# Tuning an antibody Fv against a DUF2314 protein

The target is a DUF2314 domain-containing protein from Cellvibrionales.

Target sequence: MWDDPVLTNIEEHFWENRNGEVEQQKNPETFDIPSKEIRINLKRGQAAKLAFDIQTQDEDGSVQVSGERMWVIVLKKTKGHFLGILDNEPGCIEPGSGYLETGCKLWFKPEHVIGIDNPPMDYLTSSYPNEFST

Starting Fv, numbered sequentially along each chain: VH: QVQLVQSGAEVKKPGASVKVSCKASGYNFTGYNIVWVRQAPGQGLEWMGDLNNYNGETFYSENFKGRVTMTRDTSTSTVYMELSSLRSEDTAVYYCARVGWFNRPADHWGQGTLVTVSS VL: DIQMTQSPSSLSASVGDRVTITCQASQDIDNEFSWYQQKPGKAPKLLIYYARELQDGVPSRFSGSGSGQDYTLTISSLQPEDFATYYCLQHAGKPWTFGQGTKLEIK

Folding the sequences together gives this model.
């Protein structure tokens, strides 16, 4: 299958990424994001912080949406989208539920990026040896 | 070993300035930001601001209203916090701390520097 | 500014007890949240980051939970060395803000 970027939406996938540019406009004094130039130019091996809205059900069947900010390791850029690998365990989801977990791959756009970090290569090769090797 | 070693205790008079140093070792200095946090005697923790060690950019708490300056010297792996126009309520222990990977706040701390402001 | 309300302000418990300390933020902070332990005369020590991730070297009896505005630190079986003051921190927005602290005393 070709790499056609597919963004999630909460109705079909039970999670989605918030638009960080919109969030900055809502809370300009407390919420700041990297410049667009920096976000567009993310490279393989850099990390992007994304805001996730995650849908879950309570024991009584009521639906909740919880926000989590998590880190995604950039693997590549295609058609204005980044493919990345989730490097956090979602706190509001039971491990093994299957729809969002550490190590899964996901697509995101520059507008979803709310932070950037540069993990050392040692961390990348030990944590994701199938993606990063020396 | 990540270490942050701060300068020694200071006694100052109201209206003076103090400059606290924080020497980093055991890691790539410019790859990690520094935050400054203070604690008045018997009180909680108060964030003062942060410094990007790579480019020198700072963000300060409004509570210090232009009285604080944070700088670094990459050649000695040392950061500085200067607080001017000291008042008695500035008596506190001042900590530097490193911001960890994935923006883990304050993952390694200096030993603290007691600044006493008395007439 | 994002306000952090920590409770209780003090707590007495016995060795072996399960202890919980809570923090509430004035807005959603999306797990940009940490717990610190501070012993008298010492610098604070990071226990938990990203609301639930245990810092290296921290005993597994410490755990964190919560999301949105409400966060909890749990010590599952209290030990004598856990006597300290505990602080929460939000770092979702600047200024970063600490809770006022919880002093944990051993009966």
């Amino acid at each position: 299958m070709w790499d056609d970027p597919v963004l999630t939406n909460i109705e079909e996938h039970f999670w989605e990424n918030r638009n960080g540019e919109v969030e900055q406009q809502k809370n300009p004094e407390t919420f700041d994001i990297p410049s667009k130039e920096i976000r567009i130019n993310l490279k393989r091996g850099q990390a992007a912080k994304l805001a996730f809205d995650i849908q879950t059900q309570d024991e009584d069947g009521s639906v909740q949406v919880s926000g989590e900010r998590m880190w995604v390791i950039v693997l590549k850029k295609t058609k204005g989208h980044f493919l990345g690998i989730l490097d956090n365990e979602p706190g509001c989801i039971e491990p093994g539920s299957g729809y969002l977990e550490t190590g899964c791959k996901l697509w995101f756009k520059p507008e979803h990026v709310i932070g950037i970090d540069n993990p050392p290569m040692d961390y990348l090769t030990s944590s994701y040896p199938n993606e990063f090797s020396t | 070993q990540v270490q942050l070693v701060q300068s020694g205790a200071e006694v100052k008079k109201p209206g003076a300035s103090v400059k606290v140093s924080c020497k980093a070792s055991g890691y790539n200095f410019t790859g990690y930001n520094i935050v400054w946090v203070r604690q008045a005697p018997g009180q909680g923790l108060e964030w003062m601001g942060d410094l990007n060690n790579y480019n020198g950019e700072t963000f300060y708490s409004e509570n210090f209203k232009g009285r604080v300056t944070m700088t670094r010297d990459t050649s000695t792996s040392t950061v500085y916090m200067e607080l001017s126009s000291l008042r008695s309520e500035d008596t506190a222990v001042y900590y530097c701390a490193r911001v960890g990977w994935f923006n883990r706040p304050a993952d390694h701390w200096g030993q603290g520097t007691l600044v006493t402001v008395s007439s | 500014d994002i306000q952090m309300t920590q409770s209780p302000s003090s707590l007495s418990a016995s060795v072996g007890d399960r202890v919980t300390i809570t923090c509430q933020a004035s807005q959603d902070i999306d797990n940009e949240f940490s717990w610190y332990q501070q012993k008298p005369g010492k610098a604070p020590k990071l226990l938990i980051y990203y609301a639930r991730e245990l810092q290296d070297g921290v005993p597994s009896r410490f755990s964190g939970s919560g999301s949105g505005q409400d966060y909890t630190l749990t010590i599952s079986s209290l030990q004598p060395e856990d006597f300290a003051t505990y602080y929460c921190l939000q770092h979702a927005g600047k200024p970063w803000t600490f809770g006022q602290g919880t002093k944990l005393e051993i009966k």

All structures and binding effects described here are computed predictions, not measurements.

## CDR-H3 and CDR-L2

VH W101 rests against target P120 and Y123. Claim: VH W101D is a better predicted binder than the starting sequence. Agree or disagree?

Result: Disagree; it is predicted to bind worse. The variant cannot be placed reliably on the target, so its contacts are unknown. A small, charged aspartate is probably a poor substitute for an indole against proline and tyrosine rings.

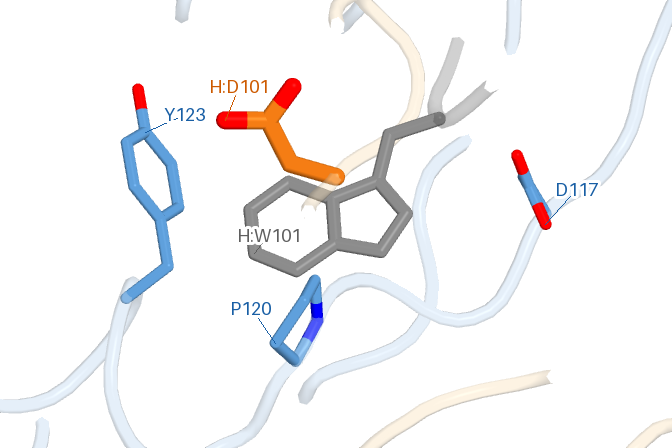
VH W101D near target D117, P120 and Y123, with the old side chain gray, the new one orange and target residues blue. These views use one predicted model apiece and draw its polar contacts as dashes; the text goes by what most predictions agree on, which may be fewer bonds.

VL R52 lies against target G91. Does VL R52K raise predicted binding?

Result: It doesn't; predicted binding is flat, and arginine stays. Lysine hydrogen-bonds to the backbone of target G91, but one long, positive side chain seems about as useful here as the other.

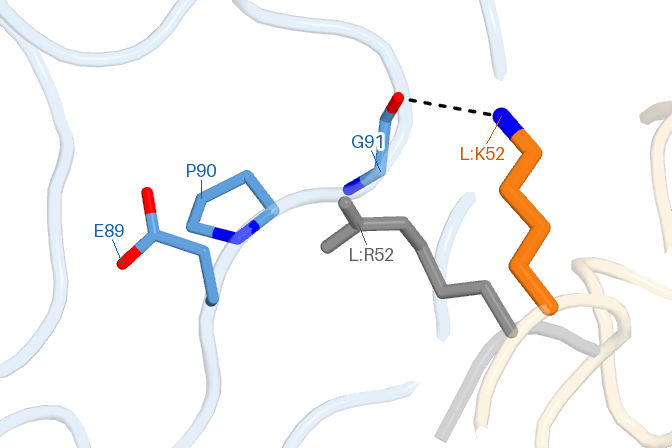
VL R52K beside target E89, P90 and G91.

VH N103 only grazes target K49 and W71. Would you expect VH N103Y to bind less well than the parent sequence?

Result: Yes, weaker binding is expected. No trustworthy pose emerges to explain why, though the site may lack room for a ring.

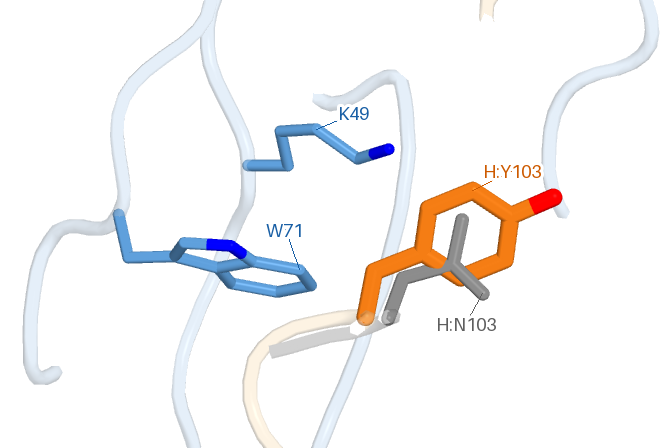
VH N103Y with target K49 and W71.

VH F102 sits among target A47, W71, D87, P119 and Y123, and its backbone hydrogen-bonds to target D117. Claim: VH F102Y improves on the parent sequence. Agree or disagree?

Result: Agree; it is predicted to bind better, and the mutation is carried forward. Tyrosine keeps most of the packing and adds a hydrogen bond to target D87. That bond plausibly outweighs the lost contact with target Y123 and a lost backbone bond from VL A92 to target R69.

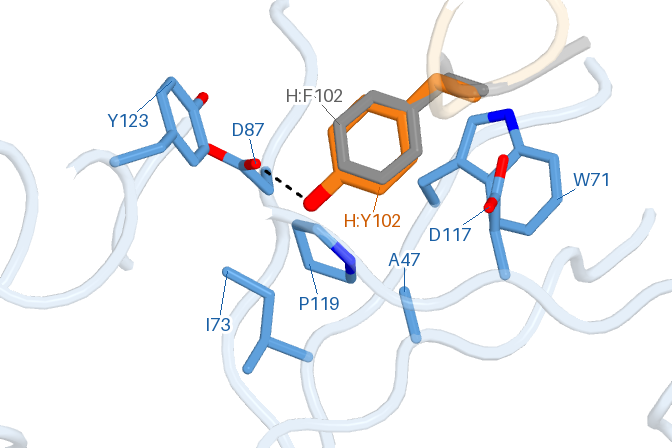
VH F102Y among target A47, W71, I73, D87, D117, P119 and Y123.

## CDR-H1

VH Y32 brushes target P120. Does VH Y32I strengthen modelled binding?

Result: It doesn't; modelled binding is about level, so tyrosine stays. Isoleucine finds no lasting contact, while VL A92 regains its bond to target R69. The original light touch probably contributes little.

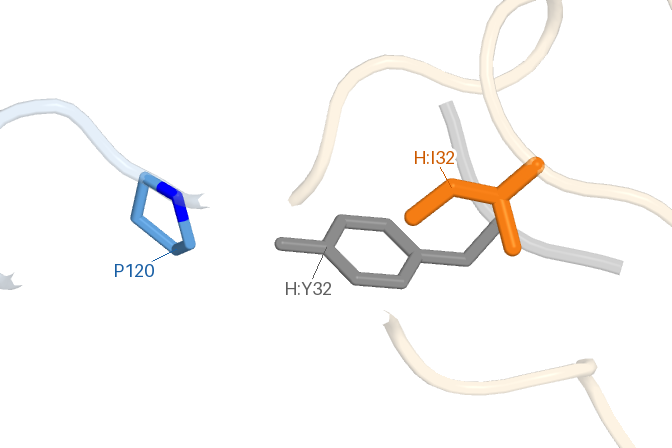
VH Y32I near target P120.

## The target surfaces around G91 and W71

In the current parent sequence, VL R52 forms a salt bridge with target E68, hydrogen-bonds to the backbone of target E89 and touches target G91. Would you anticipate weaker binding from VL R52W?

Result: No; far better binding is predicted, and this variant becomes the parent sequence. Tryptophan lies against target E68 and G91. Nearby, VL D28 and N31 gain hydrogen bonds to target R69 as VL Y50 loses its own. Glycine leaves the target backbone exposed, and a broad, rigid ring probably covers it better than flexible arginine or lysine.

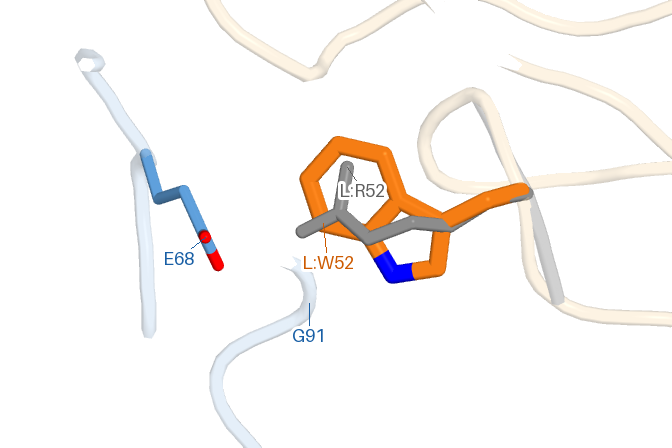
VL R52W with target E68 and G91, the old binder overlaid on the new pose.

VH Y102 now nestles against target A47, W71, D87 and D117, hydrogen-bonding to D87 and making backbone bonds to W71 and D117. Claim: VH Y102L outperforms the parent sequence. Agree or disagree?

Result: Disagree; computed binding is far worse. Leucine touches target W71, D117, P119 and Y123, but loses A47, D87 and the backbone bond to W71. With neither ring nor hydroxyl, it suggests that hydrophobicity alone is not enough here.

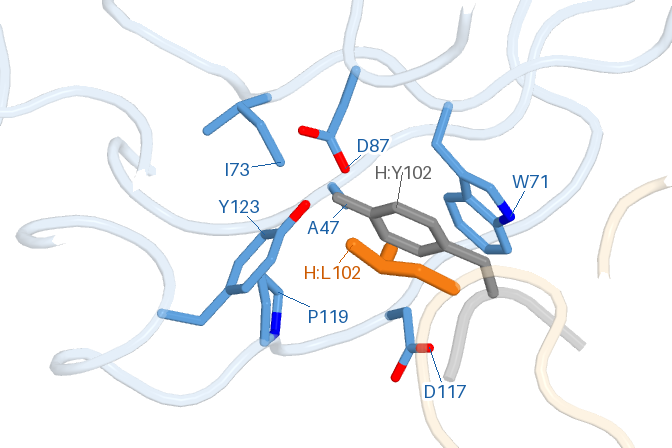
VH Y102L among target A47, W71, I73, D87, D117, P119 and Y123.

## The polar residues of CDR-L1 and CDR-L2

VL E53 makes only glancing contact with target E89, another acid. Does VL E53R raise predicted binding?

Result: It doesn't; the prediction is about unchanged, and the mutation is set aside. Arginine leans on target E89, forms a salt bridge with it and hydrogen-bonds to its backbone. These favorable-looking contacts do not explain the flat outcome.

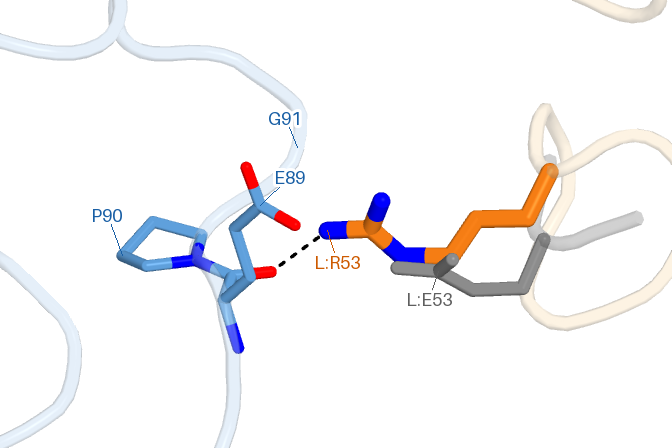
VL E53R beside target E89, P90 and G91.

VL D30 forms salt bridges with target R18 and R69 and lies along the target strand from G67 to R69. Would you expect VL D30S to bind less well than the parent sequence?

Result: Yes, much weaker binding is expected. Serine still touches target R69, but the salt bridges vanish, as does the backbone bond from VL D28 to that arginine. The missing negative charge is the likely cause.

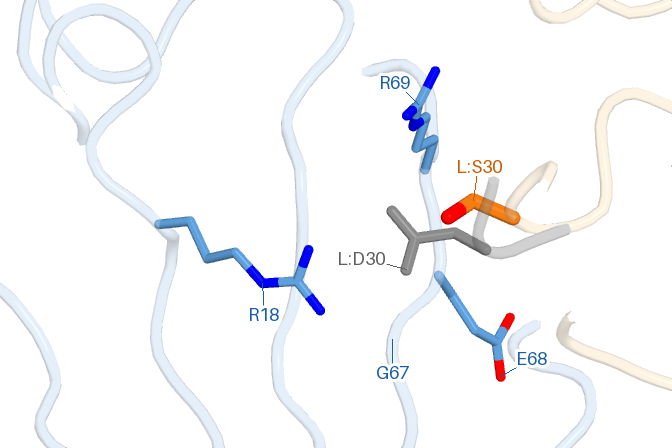
VL D30S with target R18, G67, E68 and R69.

VL D30K puts a positive charge where that same aspartate pairs with target R18 and R69. Claim: this variant beats the parent sequence. Agree or disagree?

Result: Disagree; it is predicted to bind far worse. Lysine scarcely reaches target R69, the binder shifts, and VL I2 and Q27 let go of target T30. Repulsion may contribute, although the serine variant suggests that losing the acid is damaging enough.

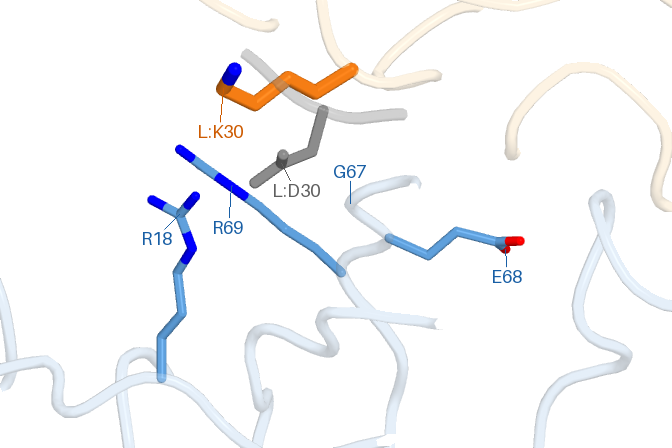
VL D30K with target R18, G67, E68 and R69.

The parent sequence still has VL E53 just skimming target E89. Does VL E53K improve modelled binding?

Result: It does; modelled binding is better, and the mutation joins the parent sequence. Lysine forms a salt bridge with target E89, and neighboring VL W52 trades its contact with target E68 for E89. Replacing like charges with opposite ones plausibly helps, but arginine also makes this bridge without a gain. The contacts leave that difference unresolved.

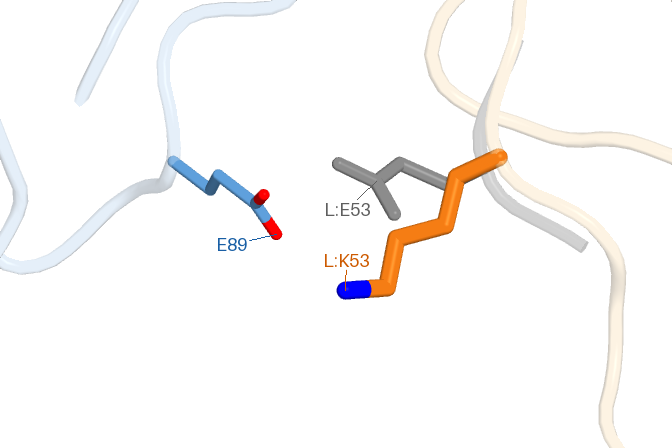
VL E53K beside target E89.

VL N31 touches target E68 and R69 and hydrogen-bonds to the latter's backbone. Would you anticipate weaker binding from VL N31Y?

Result: Yes, far weaker binding is predicted. Tyrosine settles against target E68 and G91 and gives up the backbone bond. The salt bridges from VL E32 to target R69 and from VL K53 to target E89 also break. The larger ring probably disturbs this polar network more than new hydrogen bonds from VL Y50 and A92 can offset.

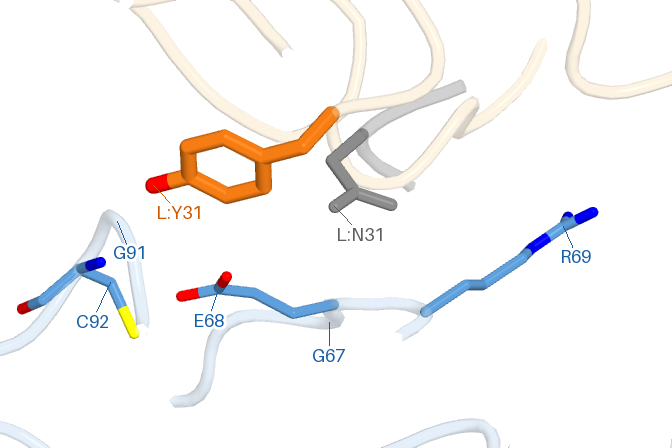
VL N31Y with target G67, E68, R69, G91 and C92.

## CDR-H3 and target D87

VH Y102 packs among target A47, W71, D87 and D117, with a hydrogen bond to the acidic D87. Claim: VH Y102R is a better predicted binder than the parent sequence. Agree or disagree?

Result: Disagree; computed binding is far worse. Arginine touches target W71, forms a salt bridge with D87, and hydrogen-bonds to the D87 backbone and to target Y123. However, the backbone bonds to target W71 and D117 disappear, and VH W101 leaves target P120 for A47, W71 and D117. Charge pairing apparently cannot replace the aromatic ring's fit.

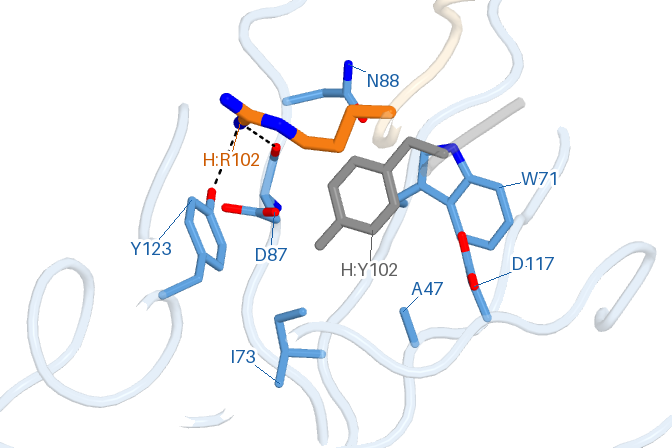
VH Y102R among target A47, W71, I73, D87, N88, D117 and Y123.

VH Y102F keeps the ring that meets target A47 and W71 and removes the hydroxyl that meets target D87. Does it raise predicted binding now that VL carries R52W/E53K?

Result: It doesn't; it lowers predicted binding, so tyrosine stays. Phenylalanine contacts target A47, W71, I73, D87 and P119, but lacks tyrosine's hydrogen bonds. The drop is milder than with leucine or arginine, suggesting that the ring supplies the fit and the hydroxyl adds to it.

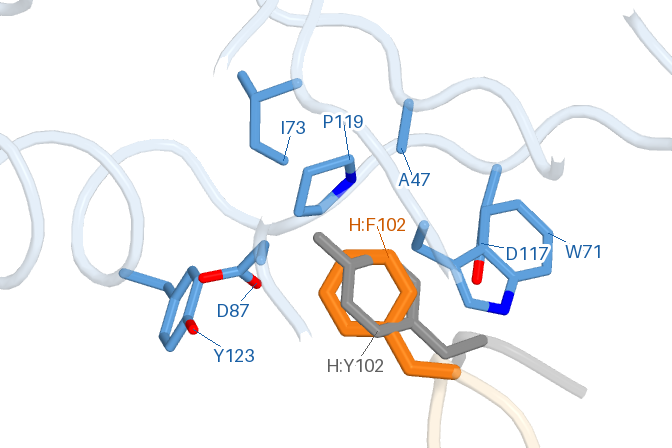
VH Y102F among target A47, W71, I73, D87, D117, P119 and Y123.

## The interface as a whole

The best design combines VH F102Y with VL R52W/E53K. It is predicted to bind far better than the starting sequence, with a confidently modelled interface.

Final sequence: VH: QVQLVQSGAEVKKPGASVKVSCKASGYNFTGYNIVWVRQAPGQGLEWMGDLNNYNGETFYSENFKGRVTMTRDTSTSTVYMELSSLRSEDTAVYYCARVGWYNRPADHWGQGTLVTVSS VL: DIQMTQSPSSLSASVGDRVTITCQASQDIDNEFSWYQQKPGKAPKLLIYYAWKLQDGVPSRFSGSGSGQDYTLTISSLQPEDFATYYCLQHAGKPWTFGQGTKLEIK

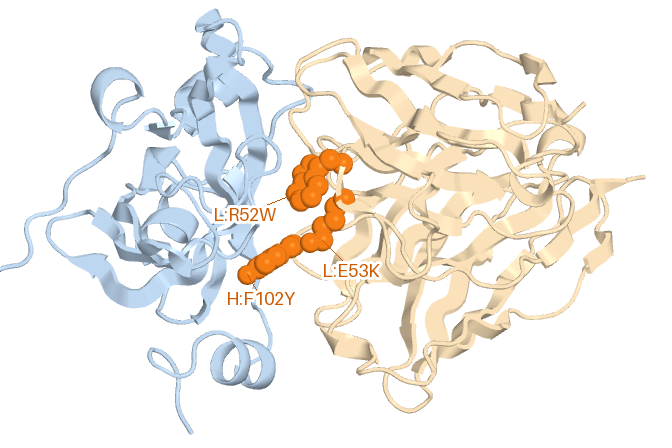
The final complex, with the target pale blue, the binder pale orange and side chains that differ from the start as orange spheres.

In CDR-H3, the predictions favor aromatic residues: tryptophan at VH 101 against target P119, P120 and Y123, and tyrosine at VH 102 to pack against target W71 and hydrogen-bond to D87.

In the light chain, they favor aspartate at VL 30 facing target R18 and R69, and a compact asparagine at VL 31 for the R69 backbone. VL E32, never varied, adds salt bridges to target K49 and R69. Tryptophan suits VL 52 over target G91, and lysine suits VL 53 beside target E89, where arginine brings no gain.

The predictions argue against removing the acid at VL 30, putting bulky tyrosine at VL 31 or VH 103, or giving up the rings at VH 101 and 102, even when a new salt bridge comes in exchange.